Designing a nanobody against bacterial ribosomal protein bS20

The target, small ribosomal subunit protein bS20: MANIKSAKKRINQTNRRSEINKSRRSQIRSGIKNLHSLILNKKKEESRKKFLSIESALSKAVSKGIFKKNTASRVISRLSGKLKKISQ

The starting binder, a nanobody numbered sequentially along its chain: QVQLQESGGGLVQPGGSLRLSCTASESIYSLITIGWYRQISGKERELVARIDITYDTIDYSDSVKGRFTITRDNTKNTVYLQMNSLKRGDTAVYYCNAEDLLADPPVDIWGQGTQVTVSS

Every structure and binding effect described here is computed, and none is measured.

If the binder carries Leu101Asn, does its binding to the target get stronger? No, it is predicted to stay about the same. Leu101, in the binder's CDR3 loop, rests against target Arg74 and Val75, and its backbone hydrogen-bonds to Arg74. Asparagine keeps that bond and adds another to Arg74, but gives up Val75. Elsewhere, binder Ser30 loses its hydrogen bond to target Arg29. The gains and losses seem to cancel, and the starting design remains the parent, the best design so far.

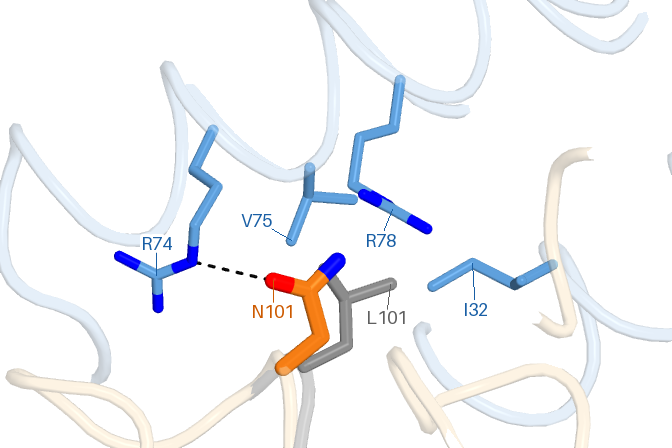
Leu101Asn beside target Arg74, Val75 and Arg78, with the old side chain in gray, the new one in orange and target residues in blue. Here and below, any dashes link polar atoms that lie close in one sampled model; only those that persist from model to model count as bonds in the text.

Should Leu102Glu go into an affinity-maturation round? No, it is predicted to undermine binding severely. In the parent, this CDR3 leucine lies against target Arg29 and the ring of Phe67. The mutant cannot be placed reliably on the target, so its contacts are unknown. A negative charge might look attractive near an arginine, but burying a carboxylate beside an aromatic ring probably costs more than it returns. Leucine stays.

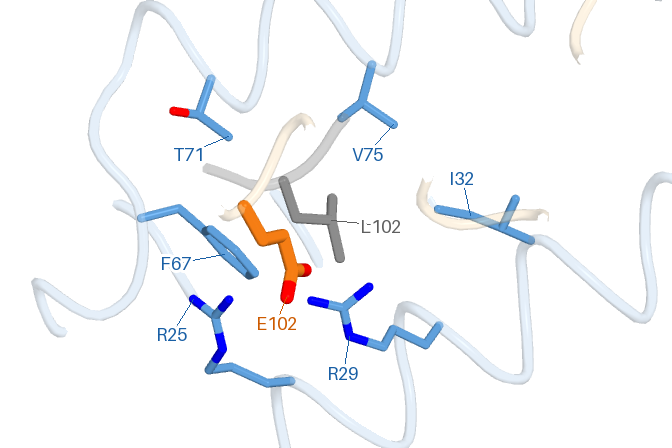
Leu102Glu laid onto the parent's pose, near target Arg29, Ile32, Phe67 and Val75.

Does Asp104Gln make the binder–target association less stable? No, the modelled association becomes more stable. Asp104, also in CDR3, touches target Lys68 and hydrogen-bonds to Thr71. Glutamine keeps a hydrogen bond to Thr71, leans against that residue and Phe67, and hydrogen-bonds to the backbone of Ile66 and Lys68 in a target loop. Binder Leu101 also picks up target Arg78. Glutamine is longer than aspartate and can donate hydrogen bonds as well as accept them, which likely suits the loop's exposed backbone. This mutant becomes the parent.

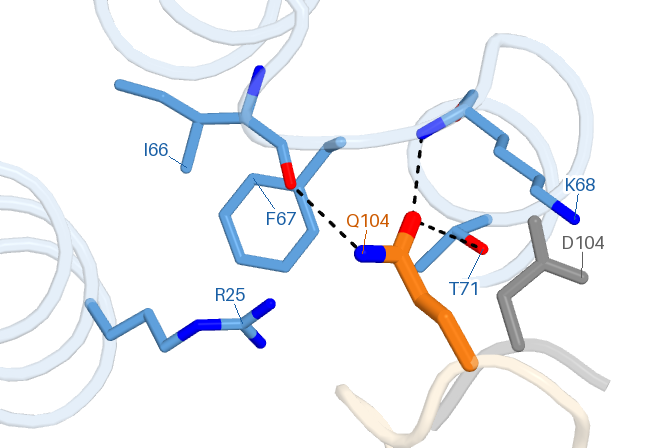
Asp104Gln with target Ile66, Phe67, Lys68 and Thr71.

Should a mutant combining Tyr29Trp, Tyr55Phe and Leu101Ile bind worse than the parent? No, it is predicted to bind better. In CDR1, the larger tryptophan keeps the tyrosine's contacts with target Lys33 and His36 and extends to Leu40. In CDR2, Tyr55 has a backbone hydrogen bond to target Lys85, whereas phenylalanine lies along Arg78, Gly81, Lys82 and Lys85. Ile101 retains the backbone bond to target Arg74 and the contact with Val75, but lets go of Arg78.

Binder Asp56 also loses its salt bridge to target Lys82. Broader nonpolar contact with the target's helices may outweigh the losses, though no single edit can be credited. All three are carried into the new parent.

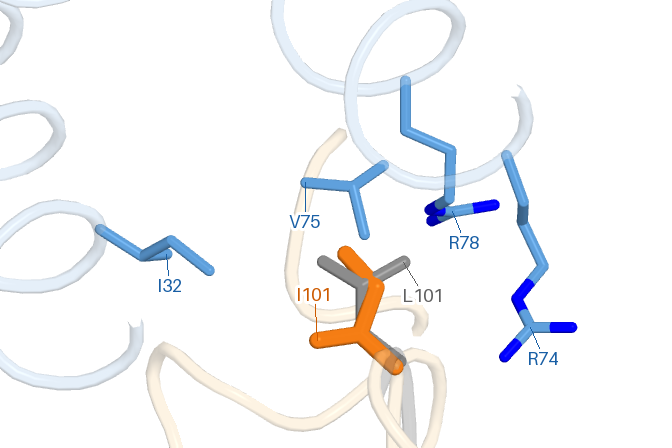
Leu101Ile with target Ile32, Arg74, Val75 and Arg78.

Gain, loss or no change from Leu102Phe? A large predicted loss. The parent's leucine now nestles among target Ile28, Arg29 and Phe67, with a backbone hydrogen bond to Arg25. With phenylalanine, no dependable binding arrangement emerges. Since the ring is nonpolar too, the site probably demands a particular size and shape as well as hydrophobicity. The edit is dropped.

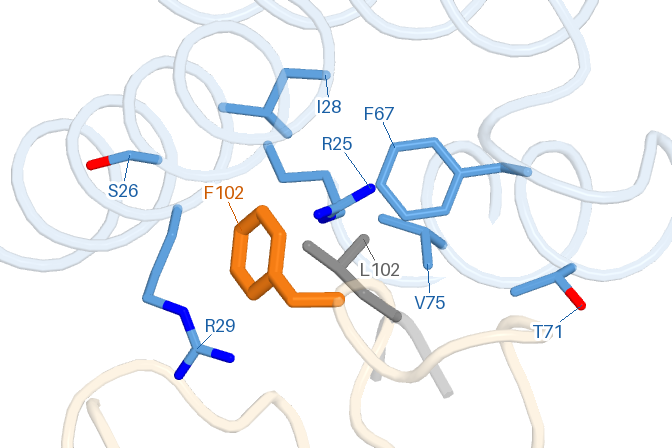
Leu102Phe with target Arg25, Ile28, Arg29 and Phe67.

Would Ser30Asn strengthen the binder's hold on the target? No, predicted binding stays about level. This CDR1 serine touches target Arg29 and hydrogen-bonds to it. Asparagine stays against Arg29, bonds to its backbone and reaches target Ile32, while binder Glu26 gains a salt bridge to Arg29. The added contacts bring no clear benefit, so either small polar residue seems adequate. The parent keeps serine.

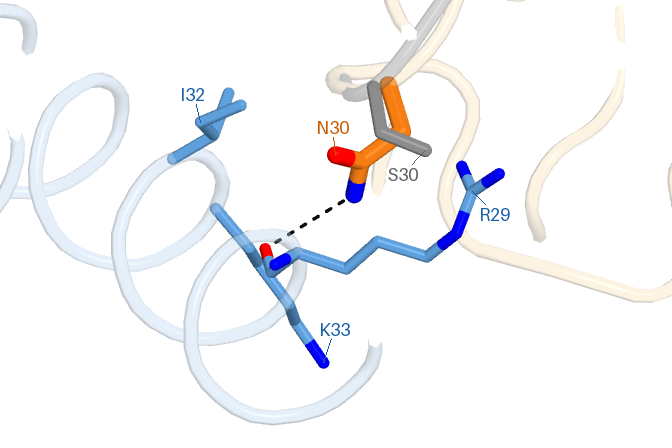
Ser30Asn with target Arg29, Ile32 and Lys33.

Is Leu102Tyr worth taking into affinity maturation? No, it appears to damage predicted binding badly. Leucine's fit against target Ile28, Arg29 and Phe67 gives way to a complex too uncertain to read. Tyrosine brings the bulk of phenylalanine plus a hydroxyl, and a rigid ring plausibly fits poorly in a space that suits a branched aliphatic chain. The parent is unchanged.

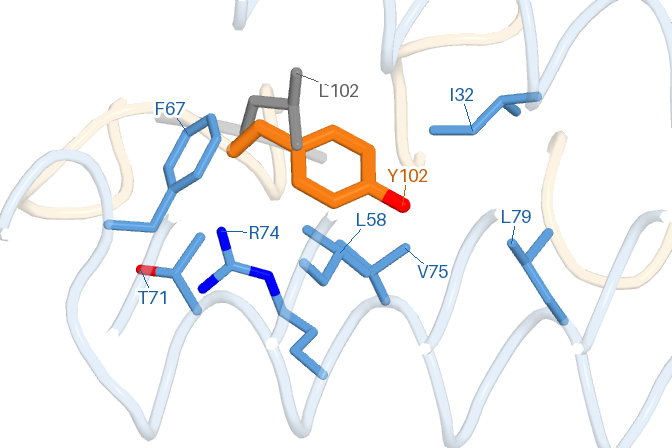
Leu102Tyr laid onto the parent's pose, near target Ile32, Phe67, Thr71, Arg74 and Val75.

Does Asp52Gly destabilize the association? Yes, the modelled association becomes far less stable. Asp52, in CDR2, forms a salt bridge with target Arg78. Glycine has no side chain to offer the arginine, and the mutant finds no convincing position on the target. The charge pair probably anchors CDR2, although glycine's flexibility could also unsettle the loop. Aspartate is retained.

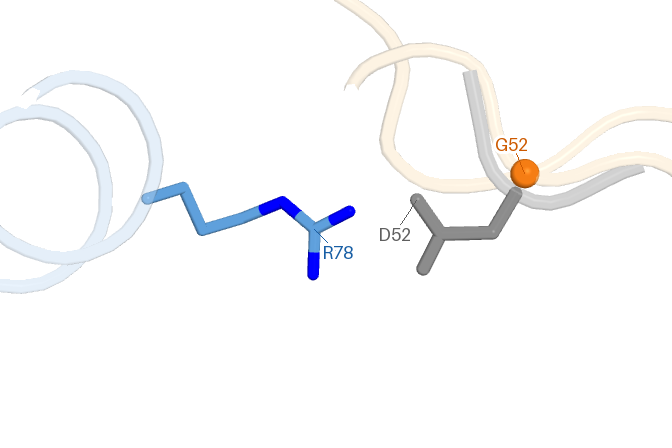
Asp52Gly laid onto the parent's pose, beside target Arg78.

Is the Thr54Leu mutant expected to bind worse than the parent? Yes, far worse. Thr54, in CDR2, sits against target Arg78 and Lys82, hydrogen-bonding to the arginine and making a backbone hydrogen bond with the lysine. Leucine still touches both residues but makes neither bond, and neighboring binder Phe55 slips off target Gly81 and Lys82. A small side chain with a hydroxyl apparently holds this loop to the helix in a way that a larger, greasy one cannot. Threonine stays.

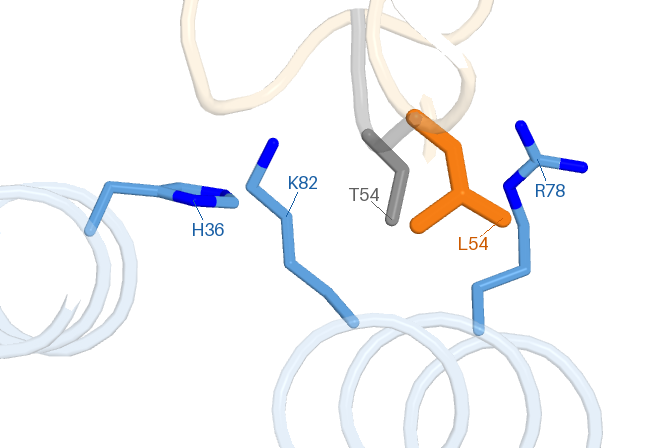
Thr54Leu with target His36, Arg78 and Lys82.

Gain, loss or no change from Ile53Glu, Leu102Glu and Gln104Ile together? A heavy computed loss. The binder settles into a different pose. Ile53 only grazes target Lys82, and its replacement finds no lasting partner. Glu102 leaves the site around target Ile28, Arg29 and Phe67 for Thr71 and salt bridges with Arg74 and Arg78. Ile104, unable to make glutamine's side-chain hydrogen bonds, ends up against target His36, Val75, Arg78, Leu79 and Lys82.

New salt bridges are evidently no guarantee of a better design. Leu102Glu is very damaging alone in the starting binder and may be the main cause here, but the effects cannot be separated. None of the edits is kept.

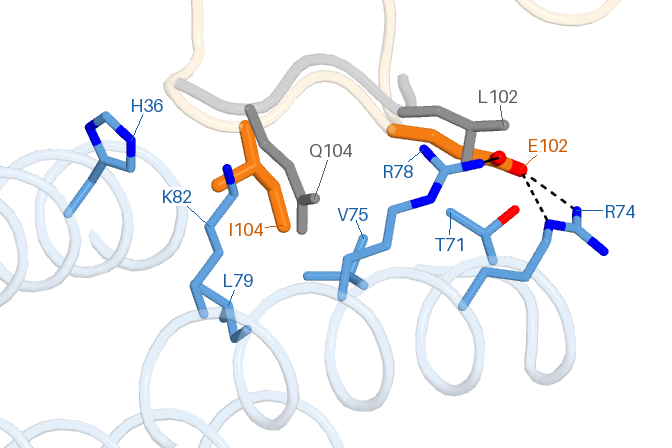
Leu102Glu and Gln104Ile, with the old binder laid onto the new pose, near target His36, Arg74, Val75, Arg78 and Lys82.

If the binder carries Ile32Gln, does it bind more strongly? No, it is predicted to bind more weakly. The binder's Ile32, in CDR1, rests against target Arg78, and glutamine does the same, so the contacts do not explain the decline. Perhaps the compact, nonpolar isoleucine supports the arginine or its own loop better. The parent keeps it.

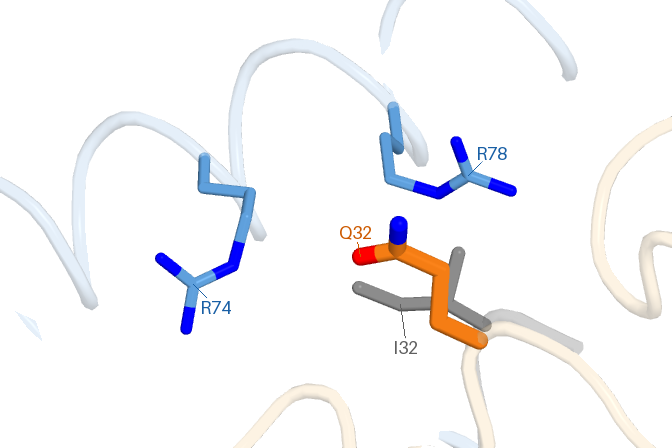
Binder edit Ile32Gln with target Arg74 and Arg78.

Should Ile32Trp, Phe55His and Gln104Tyr go forward together into affinity maturation? No, the set greatly weakens predicted binding. Binder Trp32 spreads from target Arg78 onto Arg74 and Val75, but His55 makes no steady contact where phenylalanine lay along the helix. Tyr104 merely touches target Lys68, without glutamine's hydrogen bonds to the loop and Thr71.

Binder Leu31 and Ile53 gain contacts with target Arg78, and Ile53 a backbone bond to Lys82. Meanwhile binder Asp52 loses its salt bridge to target Arg78, Ser30 its bond to Arg29, and Trp29 its contact with Lys33. The lost polar anchors probably outweigh the new contacts, though no one edit can be blamed. The set is discarded.

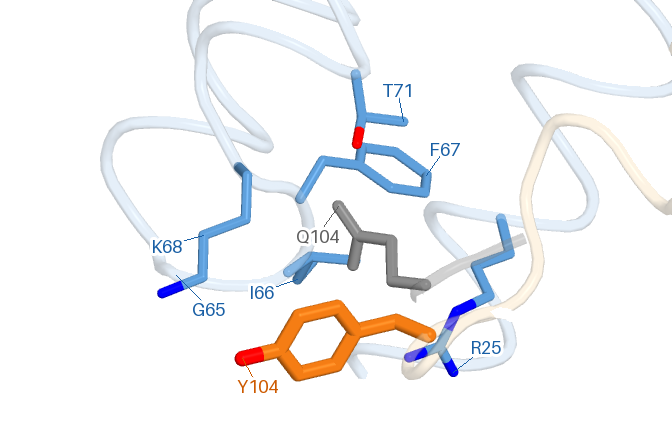
Gln104Tyr with target Ile66, Phe67, Lys68 and Thr71.

Does Pro106Leu make the association less stable? No, it is predicted to become more stable. Pro106, in CDR3, hardly reaches target Arg74, whereas leucine settles against it. Arginine has a hydrocarbon stem and a flat head that a nonpolar side chain can lie along, which may account for the gain. Removing proline could also relax the loop. This mutant becomes the parent.

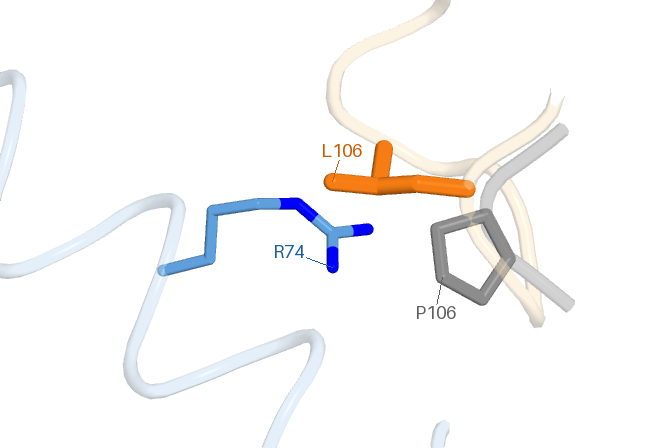
Pro106Leu beside target Arg74.

Should the mutant with Ser30Glu, Ile53Gln and Leu102Trp bind worse than the parent? Yes, much worse in the prediction. Glu30 only brushes target Arg29, losing serine's hydrogen bond despite the complementary charge. Position 53 stays marginal, skimming target Arg78 instead of Lys82. Trp102 keeps target Arg29 and Phe67 but trades Ile28 for Ile32.

CDR1 also loosens, with binder Glu26 leaving target Arg29, Trp29 leaving Leu40, and Ile32 leaving Arg78. Crowding by tryptophan would agree with the other rings tried at 102, but the accompanying edits may share the blame. The parent stands.

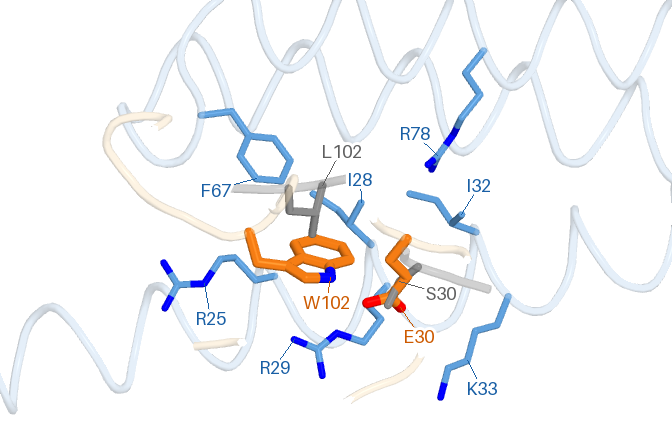
Leu102Trp and Ser30Glu with target Ile28, Arg29, Ile32 and Phe67.

Gain, loss or no change from Leu102Tyr in the present parent? A large predicted loss. Leucine still sits among target Ile28, Arg29 and Phe67, and the tyrosine mutant again yields no trustworthy complex. Having leucine at binder position 106 does not appear to make a ring here any more tolerable, and Leu102 remains.

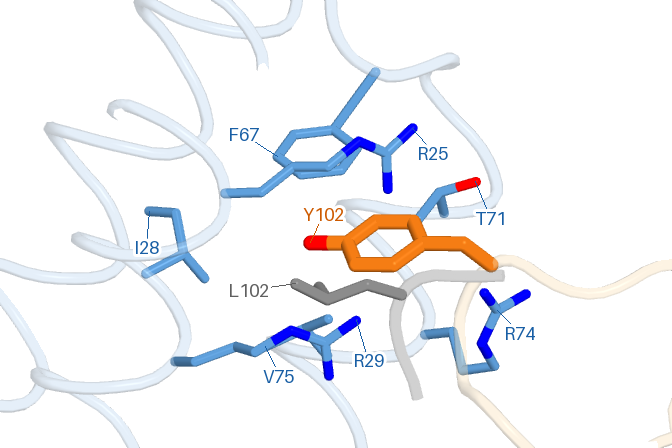
Leu102Tyr laid onto the parent's pose, near target Arg25, Ile28, Arg29 and Phe67.

If this parent carries Ser30Asn, does binding get stronger? No, it is expected to stay much the same. As before, asparagine exchanges serine's hydrogen bond to target Arg29 for one to that residue's backbone, and adds a contact with target Ile32. The repeat supports the idea that the two residues are roughly interchangeable here. Serine is kept.

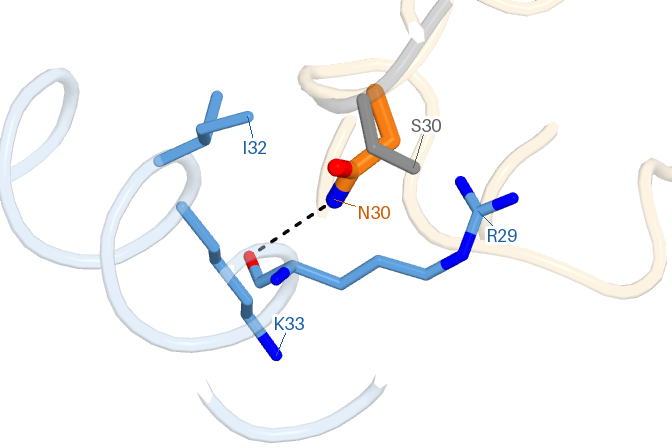
Ser30Asn near target Arg29, Ile32 and Lys33.

Does Val107Leu belong in an affinity-maturation round? It is optional, since predicted binding seems unaffected. Neither valine nor leucine at this CDR3 position makes a sustained contact with the target. Although it sits next to binder Leu106, the extra carbon apparently has no target surface to cover. The parent keeps valine.

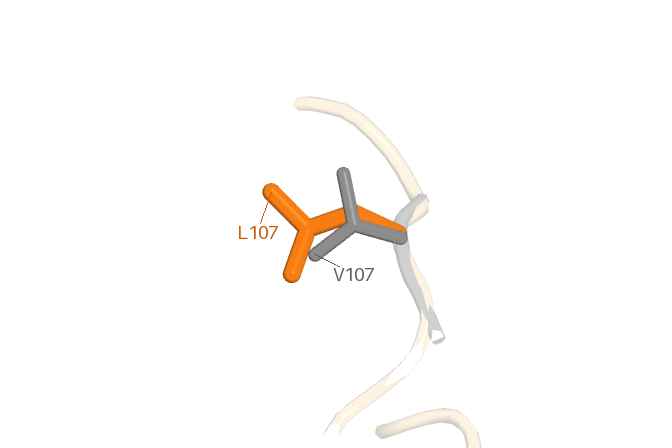
Val107Leu, with no target residue close enough to be drawn.

Does Asp52Glu make the association less stable? No, computed stability is about the same. Glutamate preserves the salt bridge to target Arg78 despite its extra length. Set beside the large loss with glycine, this suggests that the negative charge matters more than its exact reach. Aspartate stays in the parent.

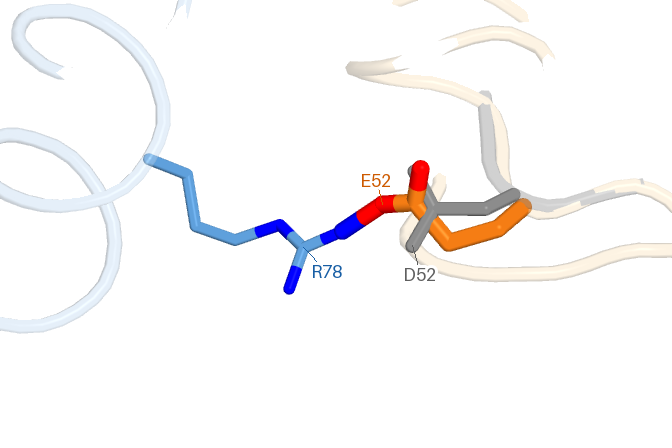
Asp52Glu beside target Arg78.

Is a mutant with Trp29Tyr, Ile101Leu and Leu106Gly expected to bind worse than the parent? Yes, it is predicted to be weaker. Tyr29 holds target Lys33 and His36 but falls short of Leu40. Leu101 makes the same contacts as isoleucine, while Gly106 loses target Arg74. Binder Gln104 also loses its contact with target Phe67 and its bonds to the backbone of Ile66 and Lys68.

In exchange, binder Ile32 touches target Arg74, Phe55 touches Arg78, and Asp56 regains its salt bridge to Lys82. These gains seem too little to offset reduced nonpolar contact and a looser CDR3, though the edits are not tested separately. None is adopted.

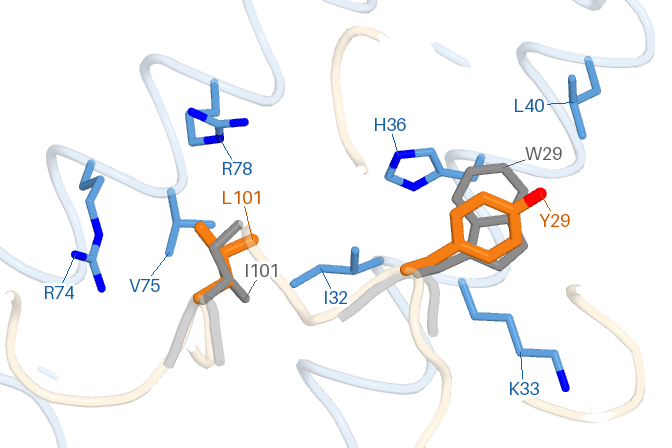
Ile101Leu and Trp29Tyr with target Lys33, His36, Leu40, Arg74 and Val75.

The best design overall is the parent established by Pro106Leu, which also carries Tyr29Trp, Tyr55Phe, Leu101Ile and Asp104Gln. It is predicted to bind far better than the starting nanobody, with a confidently modelled interface.

Its sequence is: QVQLQESGGGLVQPGGSLRLSCTASESIWSLITIGWYRQISGKERELVARIDITFDTIDYSDSVKGRFTITRDNTKNTVYLQMNSLKRGDTAVYYCNAEDILAQPLVDIWGQGTQVTVSS

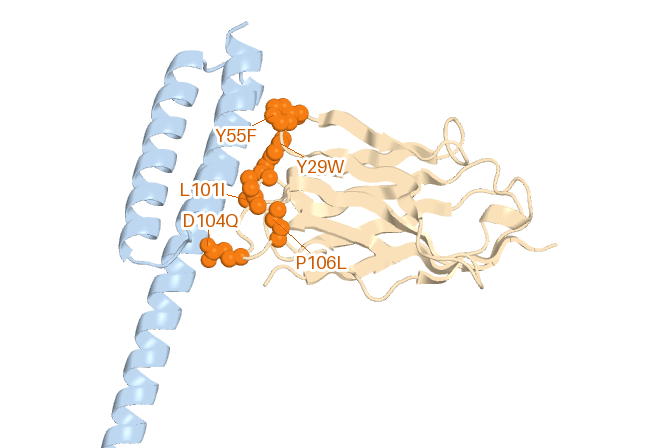
The whole final complex, with the target in pale blue, the binder in pale orange and side chains that differ from the start as orange spheres.

What does this target want from a binder? The predictions favor precisely placed polar groups amid nonpolar contact with its basic helices. In CDR3, they favor leucine at 102 against target Ile28, Arg29 and Phe67, glutamine at 104 bonding to Thr71 and the backbone of Ile66 and Lys68, and leucine at 106 against Arg74. Position 101 is more forgiving, keeping its backbone bond to target Arg74 with leucine, isoleucine or asparagine.

In CDR2, the predictions favor an acid at 52 and a small hydrogen-bonding residue such as threonine at 54, both engaging target Arg78. In CDR1, they favor isoleucine at 32 against that same arginine, and serine or asparagine at 30 beside target Arg29, which also pairs with binder Glu26 and Asp100. Tryptophan at 29 and phenylalanine at 55 cover more of the target's helices, though their support comes only from combined edits.

The predictions argue against an acid or an aromatic ring at binder position 102, glycine at 52, leucine at 54 and glutamine at 32. Even on this positively charged target, they favor preserving close fit and existing hydrogen bonds over simply adding negative charge or bulk.